Designing an antibody Fv against an AlpA family phage regulatory protein

The target is an AlpA family phage regulatory protein from Gammaproteobacteria: MSDTAKRAIPETGFLRLTDVLQFIPISRSTWWLWVANGKAPAPIKLGPKTTAWKAEEISAFIEELSNRGKL

We start from this Fv, with its heavy chain (HC) and light chain (LC) each numbered sequentially: VH: QVQLQESGPGLVAPSQSLSITCTVSGFSLTKYIMNWVRQPPGKGLEWLGMIWIRGGTDYNSALKSRLSISKDNSKSQVFLKMNSLHTDDTARYYCARHDKRGMTYWGQGTTLTVSS VL: DIVLTQSPASLSASVGETVTITCRASGNIDNYLAWYQQKQGKSPQLLVYSASNLLDGVPSRFSGSGSGTQYSLKINSLQPEDFGSYYCQHWSLDTDTFGGGTKLEIK

This is the structural model for those sequences.
């Protein structure tokens, strides 16, 4: 049982990196390595300094991770 | 009905490169991670690597310098390339689809012989 | 990385006997372990997942057990169709590992 069970990923909308890492508890550097290497979803730039991910893409990625191991 | 089928050159000389293709049907490569496994004659299974849905790869660390996995989602094909072949690379090569239970779907495998 | 050590490497047994194959992990794998049967000339087939769950269609004479680092596959009342090789498998997020295999020959 983990604290992530207290908050569900929204069905739609955007997540900032800090929100993503609450659901996928890895380091920021690991996350960006996964994005660069084609494992994790690519971000959407909502502005020049605003990077986010679609909630649906993060949910699908969590399912993909759960087919390989524990989160 | 999920099907996987490997095809390759059969016989290759040492020091050359191998290219093997896994053609899939019954599912989309945009939805599943795919794996490569080999088995030398009379020996055990050896995992080679995998390709993530978005194209990232992970490899058996002992073989990583010689391996490349790629795919073409529109053709439903996954590719294994291996460089600098040795006679020890003689094996049956499989592709497989993995889920929470393990590798639940396997191809029939294709045999590679590395010989002068 | 987790290393899986299977024993025995080979085994001969008669029809009707009970056999046990073991798989030892170099660290705790929390029941993330599968067992495969491979008949000669065929692809491996999944038998047991999550250490103890039989895939649908697998005869009840097969059973998996274990926890932590020690796991076993037991075959009760061995049948002629059970000969072949058996492999345990564990995986992490970015790596798969197979045991070295056990070749089961029927006398």
């Amino acid at each position: 049982m983990s604290d992530t069970a207290k908050r569900a990923i929204p069905e739609t909308g955007f997540l900032r990196l800090t929100d993503v890492l609450q659901f996928i508890p890895i380091s920021r550097s690991t996350w960006w390595l996964w994005v660069a290497n084609g494992k994790a979803p690519a971000p959407i730039k909502l502005g020049p300094k605003t990077t986010a991910w679609k909630a649906e893409e993060i949910s699908a990625f969590i399912e993909e991770l759960s087919n390989r191991g524990k989160l | 009905q999920v099907q996987l089928q490997e095809s390759g050159p059969g016989l290759v000389a040492p020091s050359q490169s191998l290219s093997i293709t896994c053609t899939v049907s019954g599912f989309s490569l945009t939805k599943y991670i795919m794996n490569w496994v080999r088995q030398p004659p009379g020996k055990g299974l050896e995992w080679l690597g995998m390709i993530w849905i978005r194209g990232g790869t992970d490899y058996n660390s002992a073989l990583k310098s010689r391996l490349s996995i790629s795919k073409d989602n529109s053709k439903s094909q996954v590719f294994l390339k291996m460089n600098s072949l040795h006679t020890d690379d003689t094996a049956r090569y499989y592709c497989a689809r993995h889920d929470k239970r393990g590798m639940t779907y396997w191809g029939q495998g294709t045999t590679l012989t590395v010989s002068s | 990385d987790i290393v899986l050590t299977q024993s025995p490497a080979s085994l001969s047994a008669s029809v009707g006997e009970t056999v046990t194959i073991t798989c030892r992990a170099s660290g705790n794998i929390d029941n993330y372990l599968a067992w495969y049967q491979q008949k000669q000339g065929k692809s491996p087939q999944l038998l047991v997942y999550s250490a103890s769950n039989l895939l649908d269609g697998v005869p009840s004479r097969f059973s998996g057990s274990g926890s932590g680092t020690q796991y076993s596959l037991k075959i009760n009342s061995l049948q002629p169709e059970d000969f072949g090789s058996y492999y345990c498998q564990h995986w992490s997020l970015d790596t798969d590992t197979f045991g070295g295999g056990t070749k089961l020959e029927i006398k």

All structures and binding outcomes here are computed predictions rather than measurements.

Our first candidate puts lysine in place of HC Ile53, valine in place of HC Arg54, serine in place of HC Asp58 and threonine in place of LC Ser92. It ranks far worse than the starting design, our reference until something outperforms it. No reliable complex emerges, but the lost salt bridges are plausible causes: HC Arg54 with target Glu64, and HC Asp58 with target Lys39.

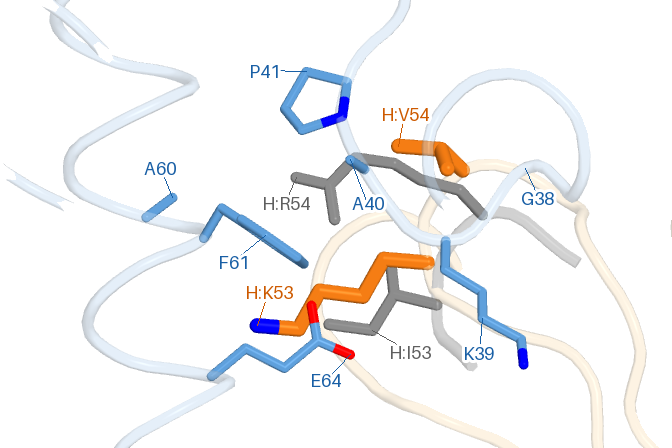
Valine in place of HC Arg54 and lysine in place of HC Ile53 appear near target Lys39, Phe61 and Glu64, with old side chains gray, new ones orange and target residues blue. Only one of the repeated predictions is pictured each time, with dashes for its possible hydrogen bonds; the text follows the consensus of the predictions, so the two can differ.

Next comes leucine in place of HC Ile53, which scores level with the reference. Leucine still rests against target Glu64, and the backbone hydrogen bond to that residue disappears at no apparent cost. We keep isoleucine.

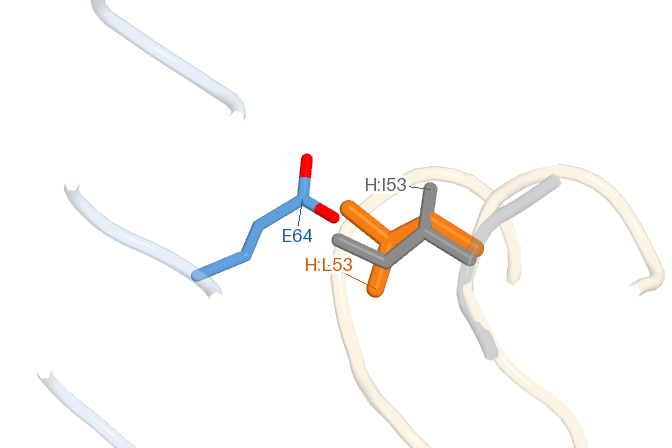
Leucine in place of HC Ile53 is shown beside target Glu64.

With phenylalanine in place of LC Tyr32, the ranking is essentially unchanged. The ring's contacts spread from target Lys70 to include Arg68 and Gly69. The hydroxyl seems unnecessary here, but without a gain, tyrosine stays.

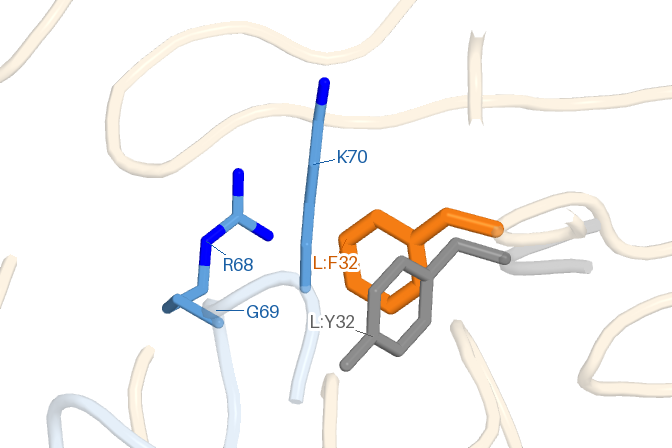
Phenylalanine in place of LC Tyr32 is drawn with target Arg68, Gly69 and Lys70.

Tyrosine in place of LC Trp91 is expected to enhance affinity, and this candidate becomes the reference. The smaller ring still lies against target Arg68 but gives up a hydrogen bond to its backbone. Nearby, LC Leu93 gains a backbone hydrogen bond to target Lys39 and contact with Gly69, while leaving Trp34. The benefit may come from the loop settling differently.

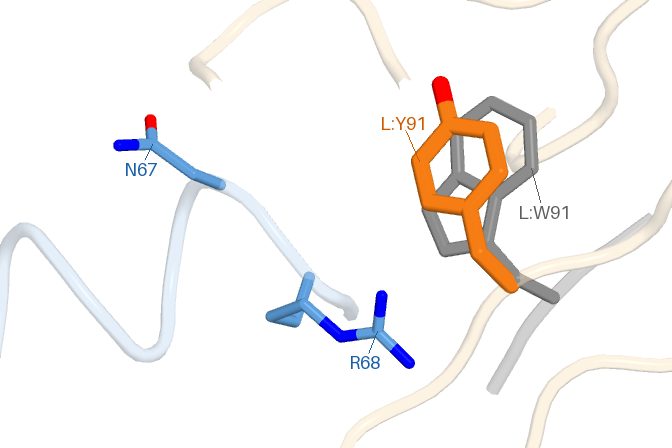
Tyrosine in place of LC Trp91 appears with target Asn67 and Arg68.

Now we combine phenylalanine in place of HC Ile53, leucine in place of LC Tyr32, lysine in place of LC Tyr91 and phenylalanine in place of LC Leu93. The candidate scores below the reference. Despite new hydrogen bonds, target Arg68 loses packing from LC positions 32 and 93 and from HC His98. That may explain the drop, though we cannot blame any single substitution.

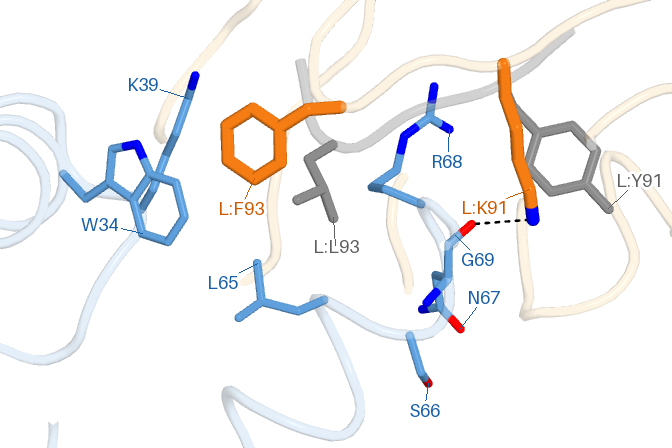
Phenylalanine in place of LC Leu93 and lysine in place of LC Tyr91 are shown near target Trp34, Asn67 and Arg68.

Take tyrosine in place of each of HC Trp52, Arg54 and Gly56, with lysine in place of LC Tyr91. This ranks far worse, and its placement on the target is uncertain. In the reference, HC Trp52 covers target Lys39 and Leu65, and HC Gly56 pairs with target Gly38 backbone to backbone. Three tyrosines may not suit so close an approach.

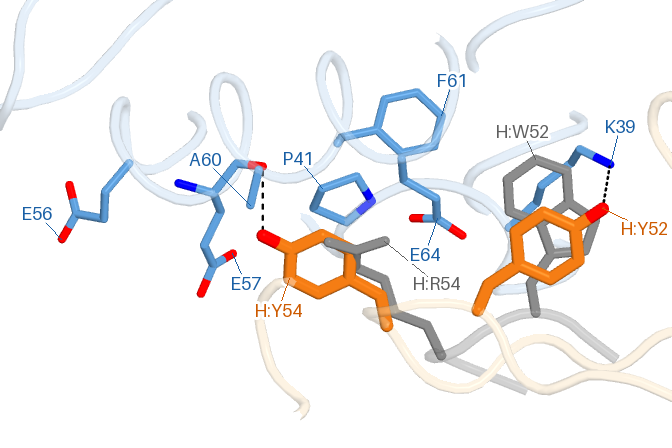
Tyrosines in place of HC Arg54 and Trp52 appear with target Lys39, Phe61 and Glu64.

Glycine in place of LC Leu93 underperforms in silico. Its backbone hydrogen bonds to target Arg68, but leucine's packing against target Leu65, Arg68 and Gly69 is gone, along with a backbone bond to Lys39. In this setting, the exchange apparently does not pay.

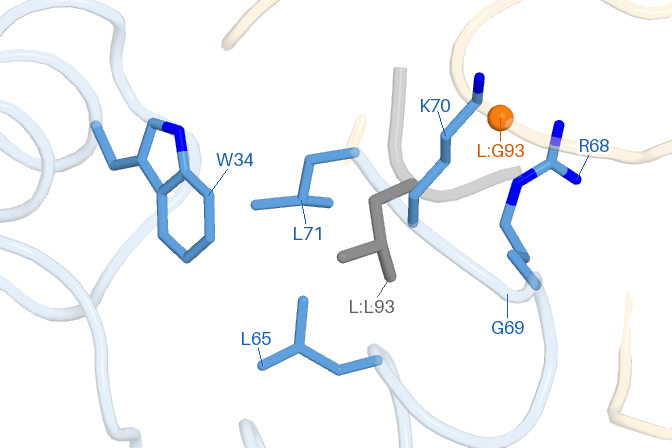
Glycine in place of LC Leu93 is drawn near target Leu65, Arg68 and Gly69.

The next candidate has arginine in place of HC Ile53, tryptophan in place of HC Arg54, histidine in place of LC Ser92 and glycine in place of LC Leu93. It ranks better, and all four substitutions enter the reference. HC Trp54 spreads across target Lys39, Ala40, Pro41, Ala60 and Phe61 and hydrogen bonds to Glu57, a natural job for a broad ring with one polar nitrogen. HC Arg53 takes over the salt bridge to target Glu64. LC His92 leans on target Gly69 and Lys70, while the backbone bonds to target Arg68 pass from LC position 92 to Gly93. Since that glycine is unfavorable alone, its companions presumably offset or remove its cost.

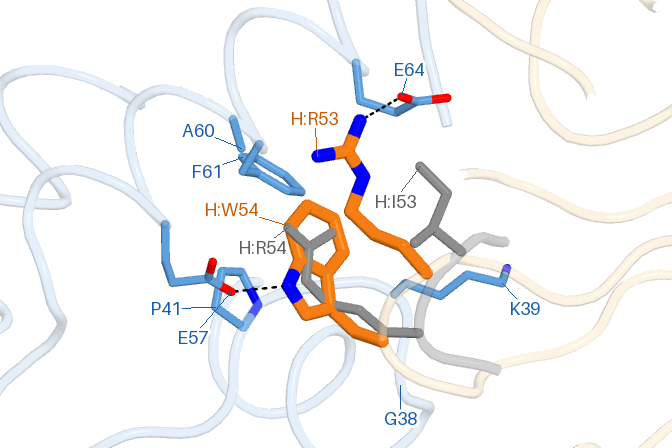
Tryptophan in place of HC Arg54 and arginine in place of HC Ile53 are shown with target Pro41, Glu57, Phe61 and Glu64.

We then try alanine in place of each of HC Ile33, HC Thr57 and LC Tyr32, plus glycine in place of HC Trp54. The result scores far below the reference, with no dependable structure. It probably strips away too much surface, including the tryptophan ring, the isoleucine against target Glu64 and the tyrosine along target Asn67 to Gly69.

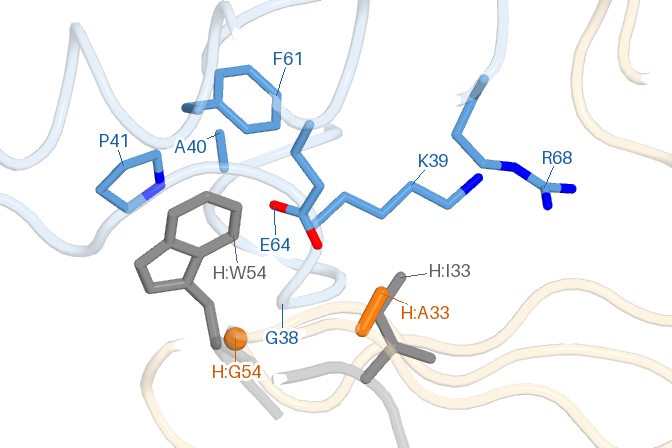
Glycine in place of HC Trp54 and alanine in place of HC Ile33 appear near target Pro41, Phe61, Glu64 and Arg68.

Consider arginine in place of HC Trp54, glycine in place of HC His98, glutamate in place of LC Tyr32 and leucine in place of LC Asp96. This too ranks far worse and cannot be placed reliably. Two aromatic contacts give way to charged side chains, and LC position 96 can no longer form its salt bridge with target Arg68. Their separate effects are unknown.

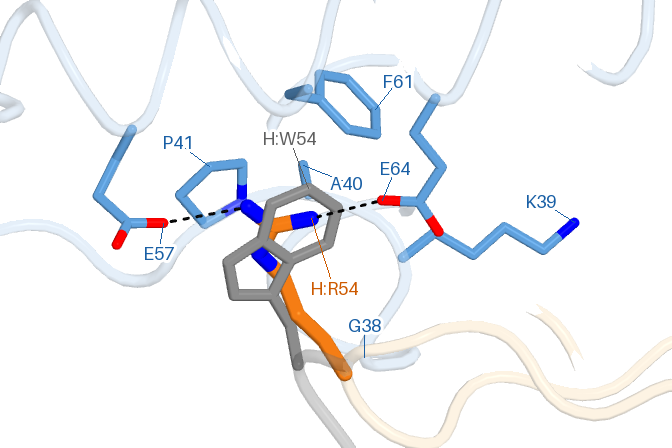
Arginine in place of HC Trp54 is drawn with target Pro41, Glu57, Phe61 and Glu64.

Glycine in place of LC Asp94 outperforms the reference in silico, so we carry it forward. The aspartate only grazes target Lys39, and the glycine only grazes target Leu71, so contacts do not explain the gain. Extra backbone freedom or removal of the charge might.

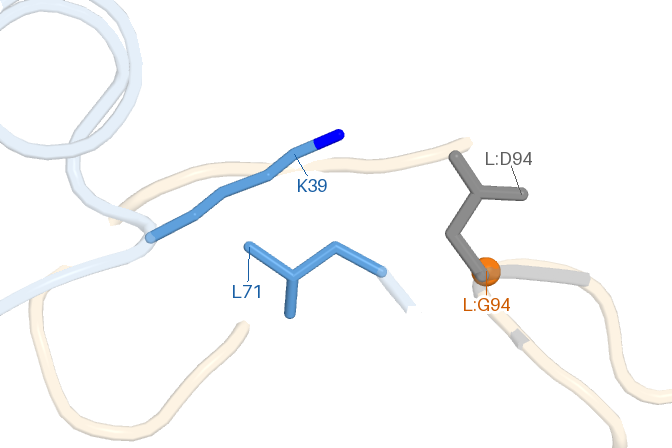
Glycine in place of LC Asp94 is shown with target Lys39 and Leu71.

Putting glutamine in place of LC Asp96 leaves predicted affinity about the same. The salt bridge with target Arg68 fades to a marginal contact, suggesting that this charge pair adds little overall. Aspartate stays.

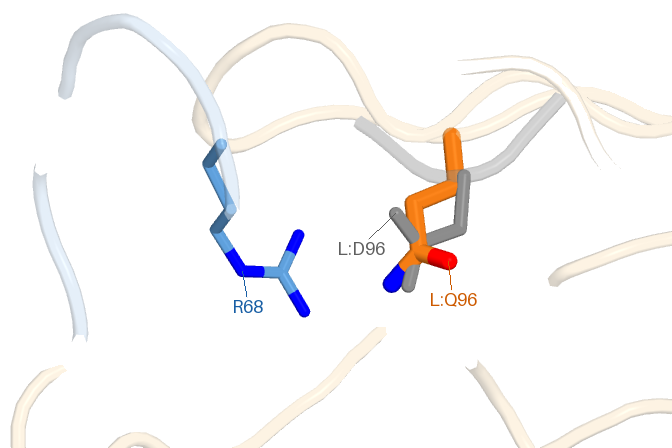
Glutamine in place of LC Asp96 appears beside target Arg68.

Leucine in place of HC Trp54 is expected to reduce affinity. It reaches target Ala40 and Pro41 but loses Lys39, Ala60, Phe61 and the hydrogen bond to Glu57. HC Arg53, by now paired with target Glu57 in the reference, switches back to Glu64. Being hydrophobic seems insufficient here without tryptophan's breadth and hydrogen bond donor.

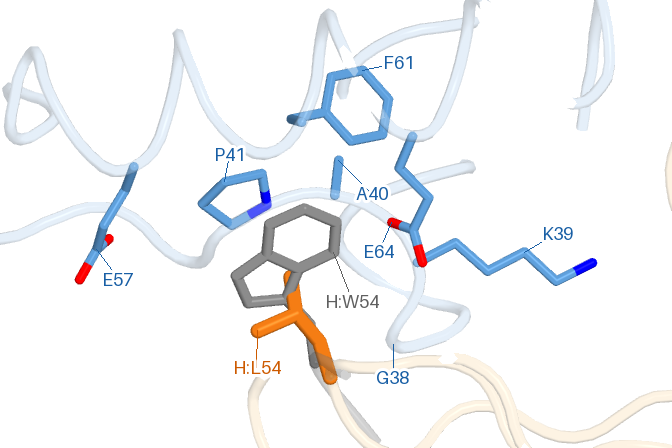
Leucine in place of HC Trp54 is drawn near target Ala40, Pro41, Glu57 and Phe61.

With proline in place of HC Thr57, the candidate ranks about the same, and the reference stands. Either residue merely brushes target Lys39, so little seems to be at stake.

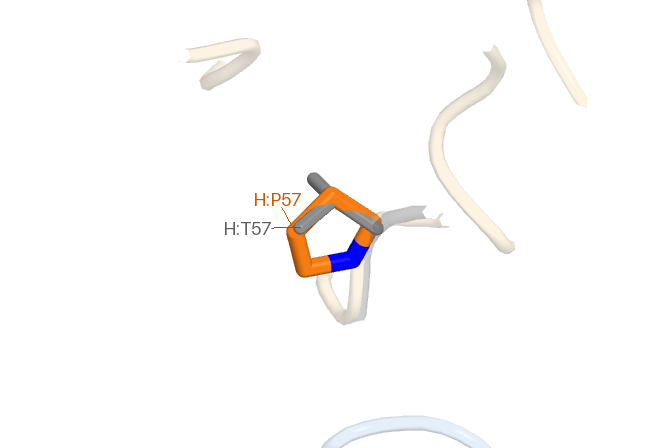
Proline in place of HC Thr57 is shown with no target residue near enough to draw.

Serine in place of HC Gly55 also scores on a par with the reference and is not kept. Like glycine, it sits at the fringe of the interface, scarcely meeting target Gly38.

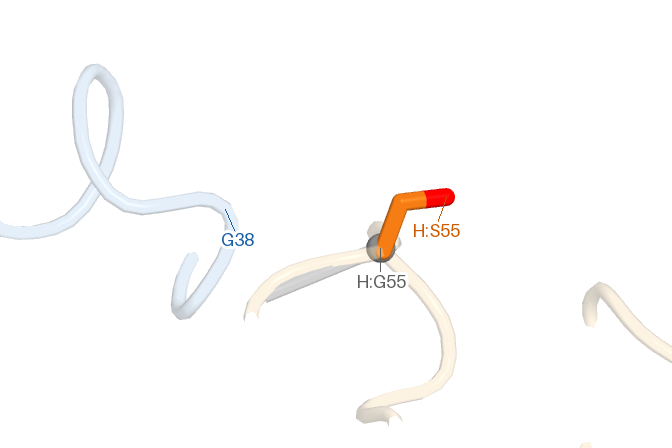
Serine in place of HC Gly55 appears near target Gly38.

Now we put alanine in place of LC Gly93, and the candidate ranks worse. The backbone bonds to target Arg68 survive, neighboring LC Tyr91 and His92 add bonds to it, and alanine touches target Lys70. These contacts do not account for the loss, although the loop in its present form may prefer a shape that comes more easily to glycine.

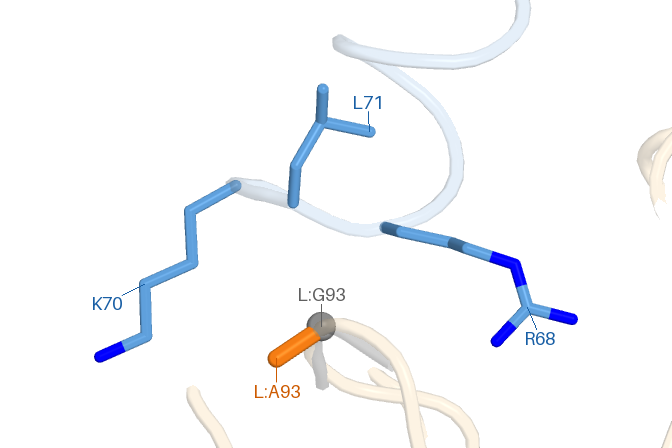
Alanine in place of LC Gly93 is drawn with target Arg68, Lys70 and Leu71.

Another candidate restores four starting residues: arginine in place of HC Trp54, tryptophan in place of LC Tyr91, serine in place of LC His92 and leucine in place of LC Gly93. It scores far below the reference. HC Arg54 forms salt bridges with target Glu57 and Glu64 but gives up packing against Lys39 and Ala60. LC Ser92 lacks histidine's contacts with target Gly69 and Lys70, and LC Leu93 trades backbone bonds to target Arg68 for contact with Trp34 and Leu65. The added salt bridges apparently cannot make up for the combined losses.

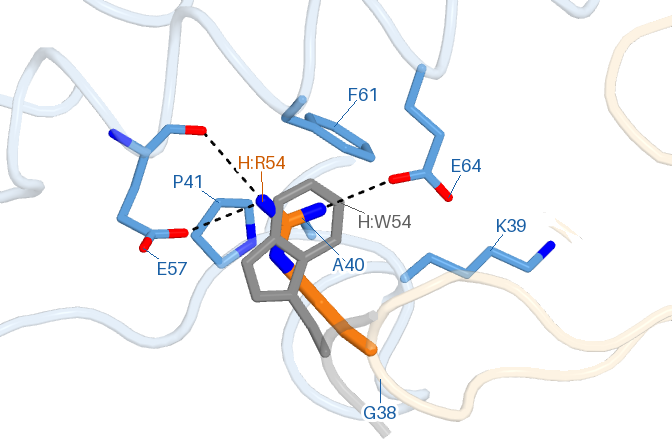
Arginine in place of HC Trp54 is shown among target Ala40, Pro41, Glu57, Phe61 and Glu64.

Glutamine in place of HC Gly55 makes no appreciable difference to the ranking, so glycine stays. Even this longer side chain only skims target Gly38, and a new contact between HC Lys100 and target Asn67 brings no evident benefit.

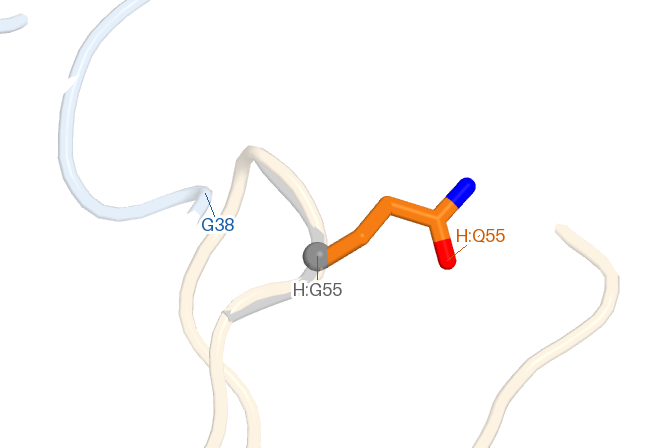
Glutamine in place of HC Gly55 appears beside target Gly38.

Our best design, then, carries HC Arg53 and Trp54 with LC Tyr91, His92, Gly93 and Gly94. It ranks far better than the start, and its interface is predicted with confidence.

Here is its sequence: VH: QVQLQESGPGLVAPSQSLSITCTVSGFSLTKYIMNWVRQPPGKGLEWLGMIWRWGGTDYNSALKSRLSISKDNSKSQVFLKMNSLHTDDTARYYCARHDKRGMTYWGQGTTLTVSS VL: DIVLTQSPASLSASVGETVTITCRASGNIDNYLAWYQQKQGKSPQLLVYSASNLLDGVPSRFSGSGSGTQYSLKINSLQPEDFGSYYCQHYHGGTDTFGGGTKLEIK

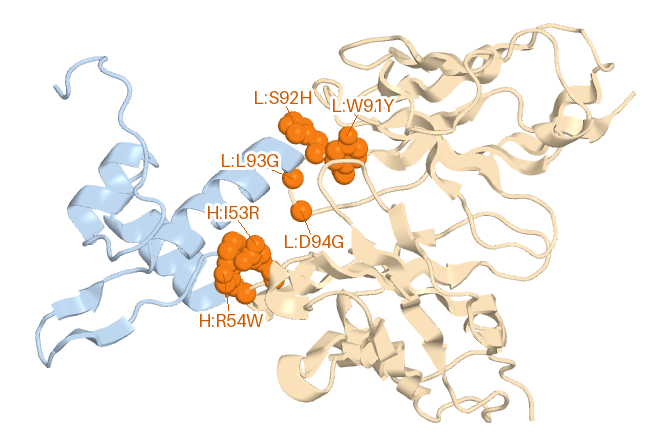
The whole final complex shows the target in pale blue and the binder in pale orange, with side chains that differ from the start as orange spheres.

So what does this target want? On the heavy chain, the predictions favor tryptophan at HC 54, covering the largely nonpolar patch around target Pro41 and Phe61 while bonding to Glu57. In the best design it is supported by HC Arg53 pairing with target Glu57, HC Gly56 meeting the backbone of target Gly38, and HC Asp58 pairing with target Lys39.

The other focus is target Arg68 and its neighbors. The favored arrangement packs hydrophobic HC Ile33, Met50 and Trp52 against that arginine, with rings at LC 32 and 92 along the adjoining target segment. The predictions prefer tyrosine over tryptophan at LC 91 and glycine over aspartate at LC 94. Glycine at LC 93, whose backbone holds target Arg68, is favored only alongside the accompanying substitutions.

HC 55 and 57 tolerate the substitutions tried without gaining from them, as does LC 96 with glutamine. What the predictions discourage is replacing HC Trp54 with a smaller or charged side chain, adding even a methyl group at LC 93 in the final loop, and removing several aromatic contacts at once.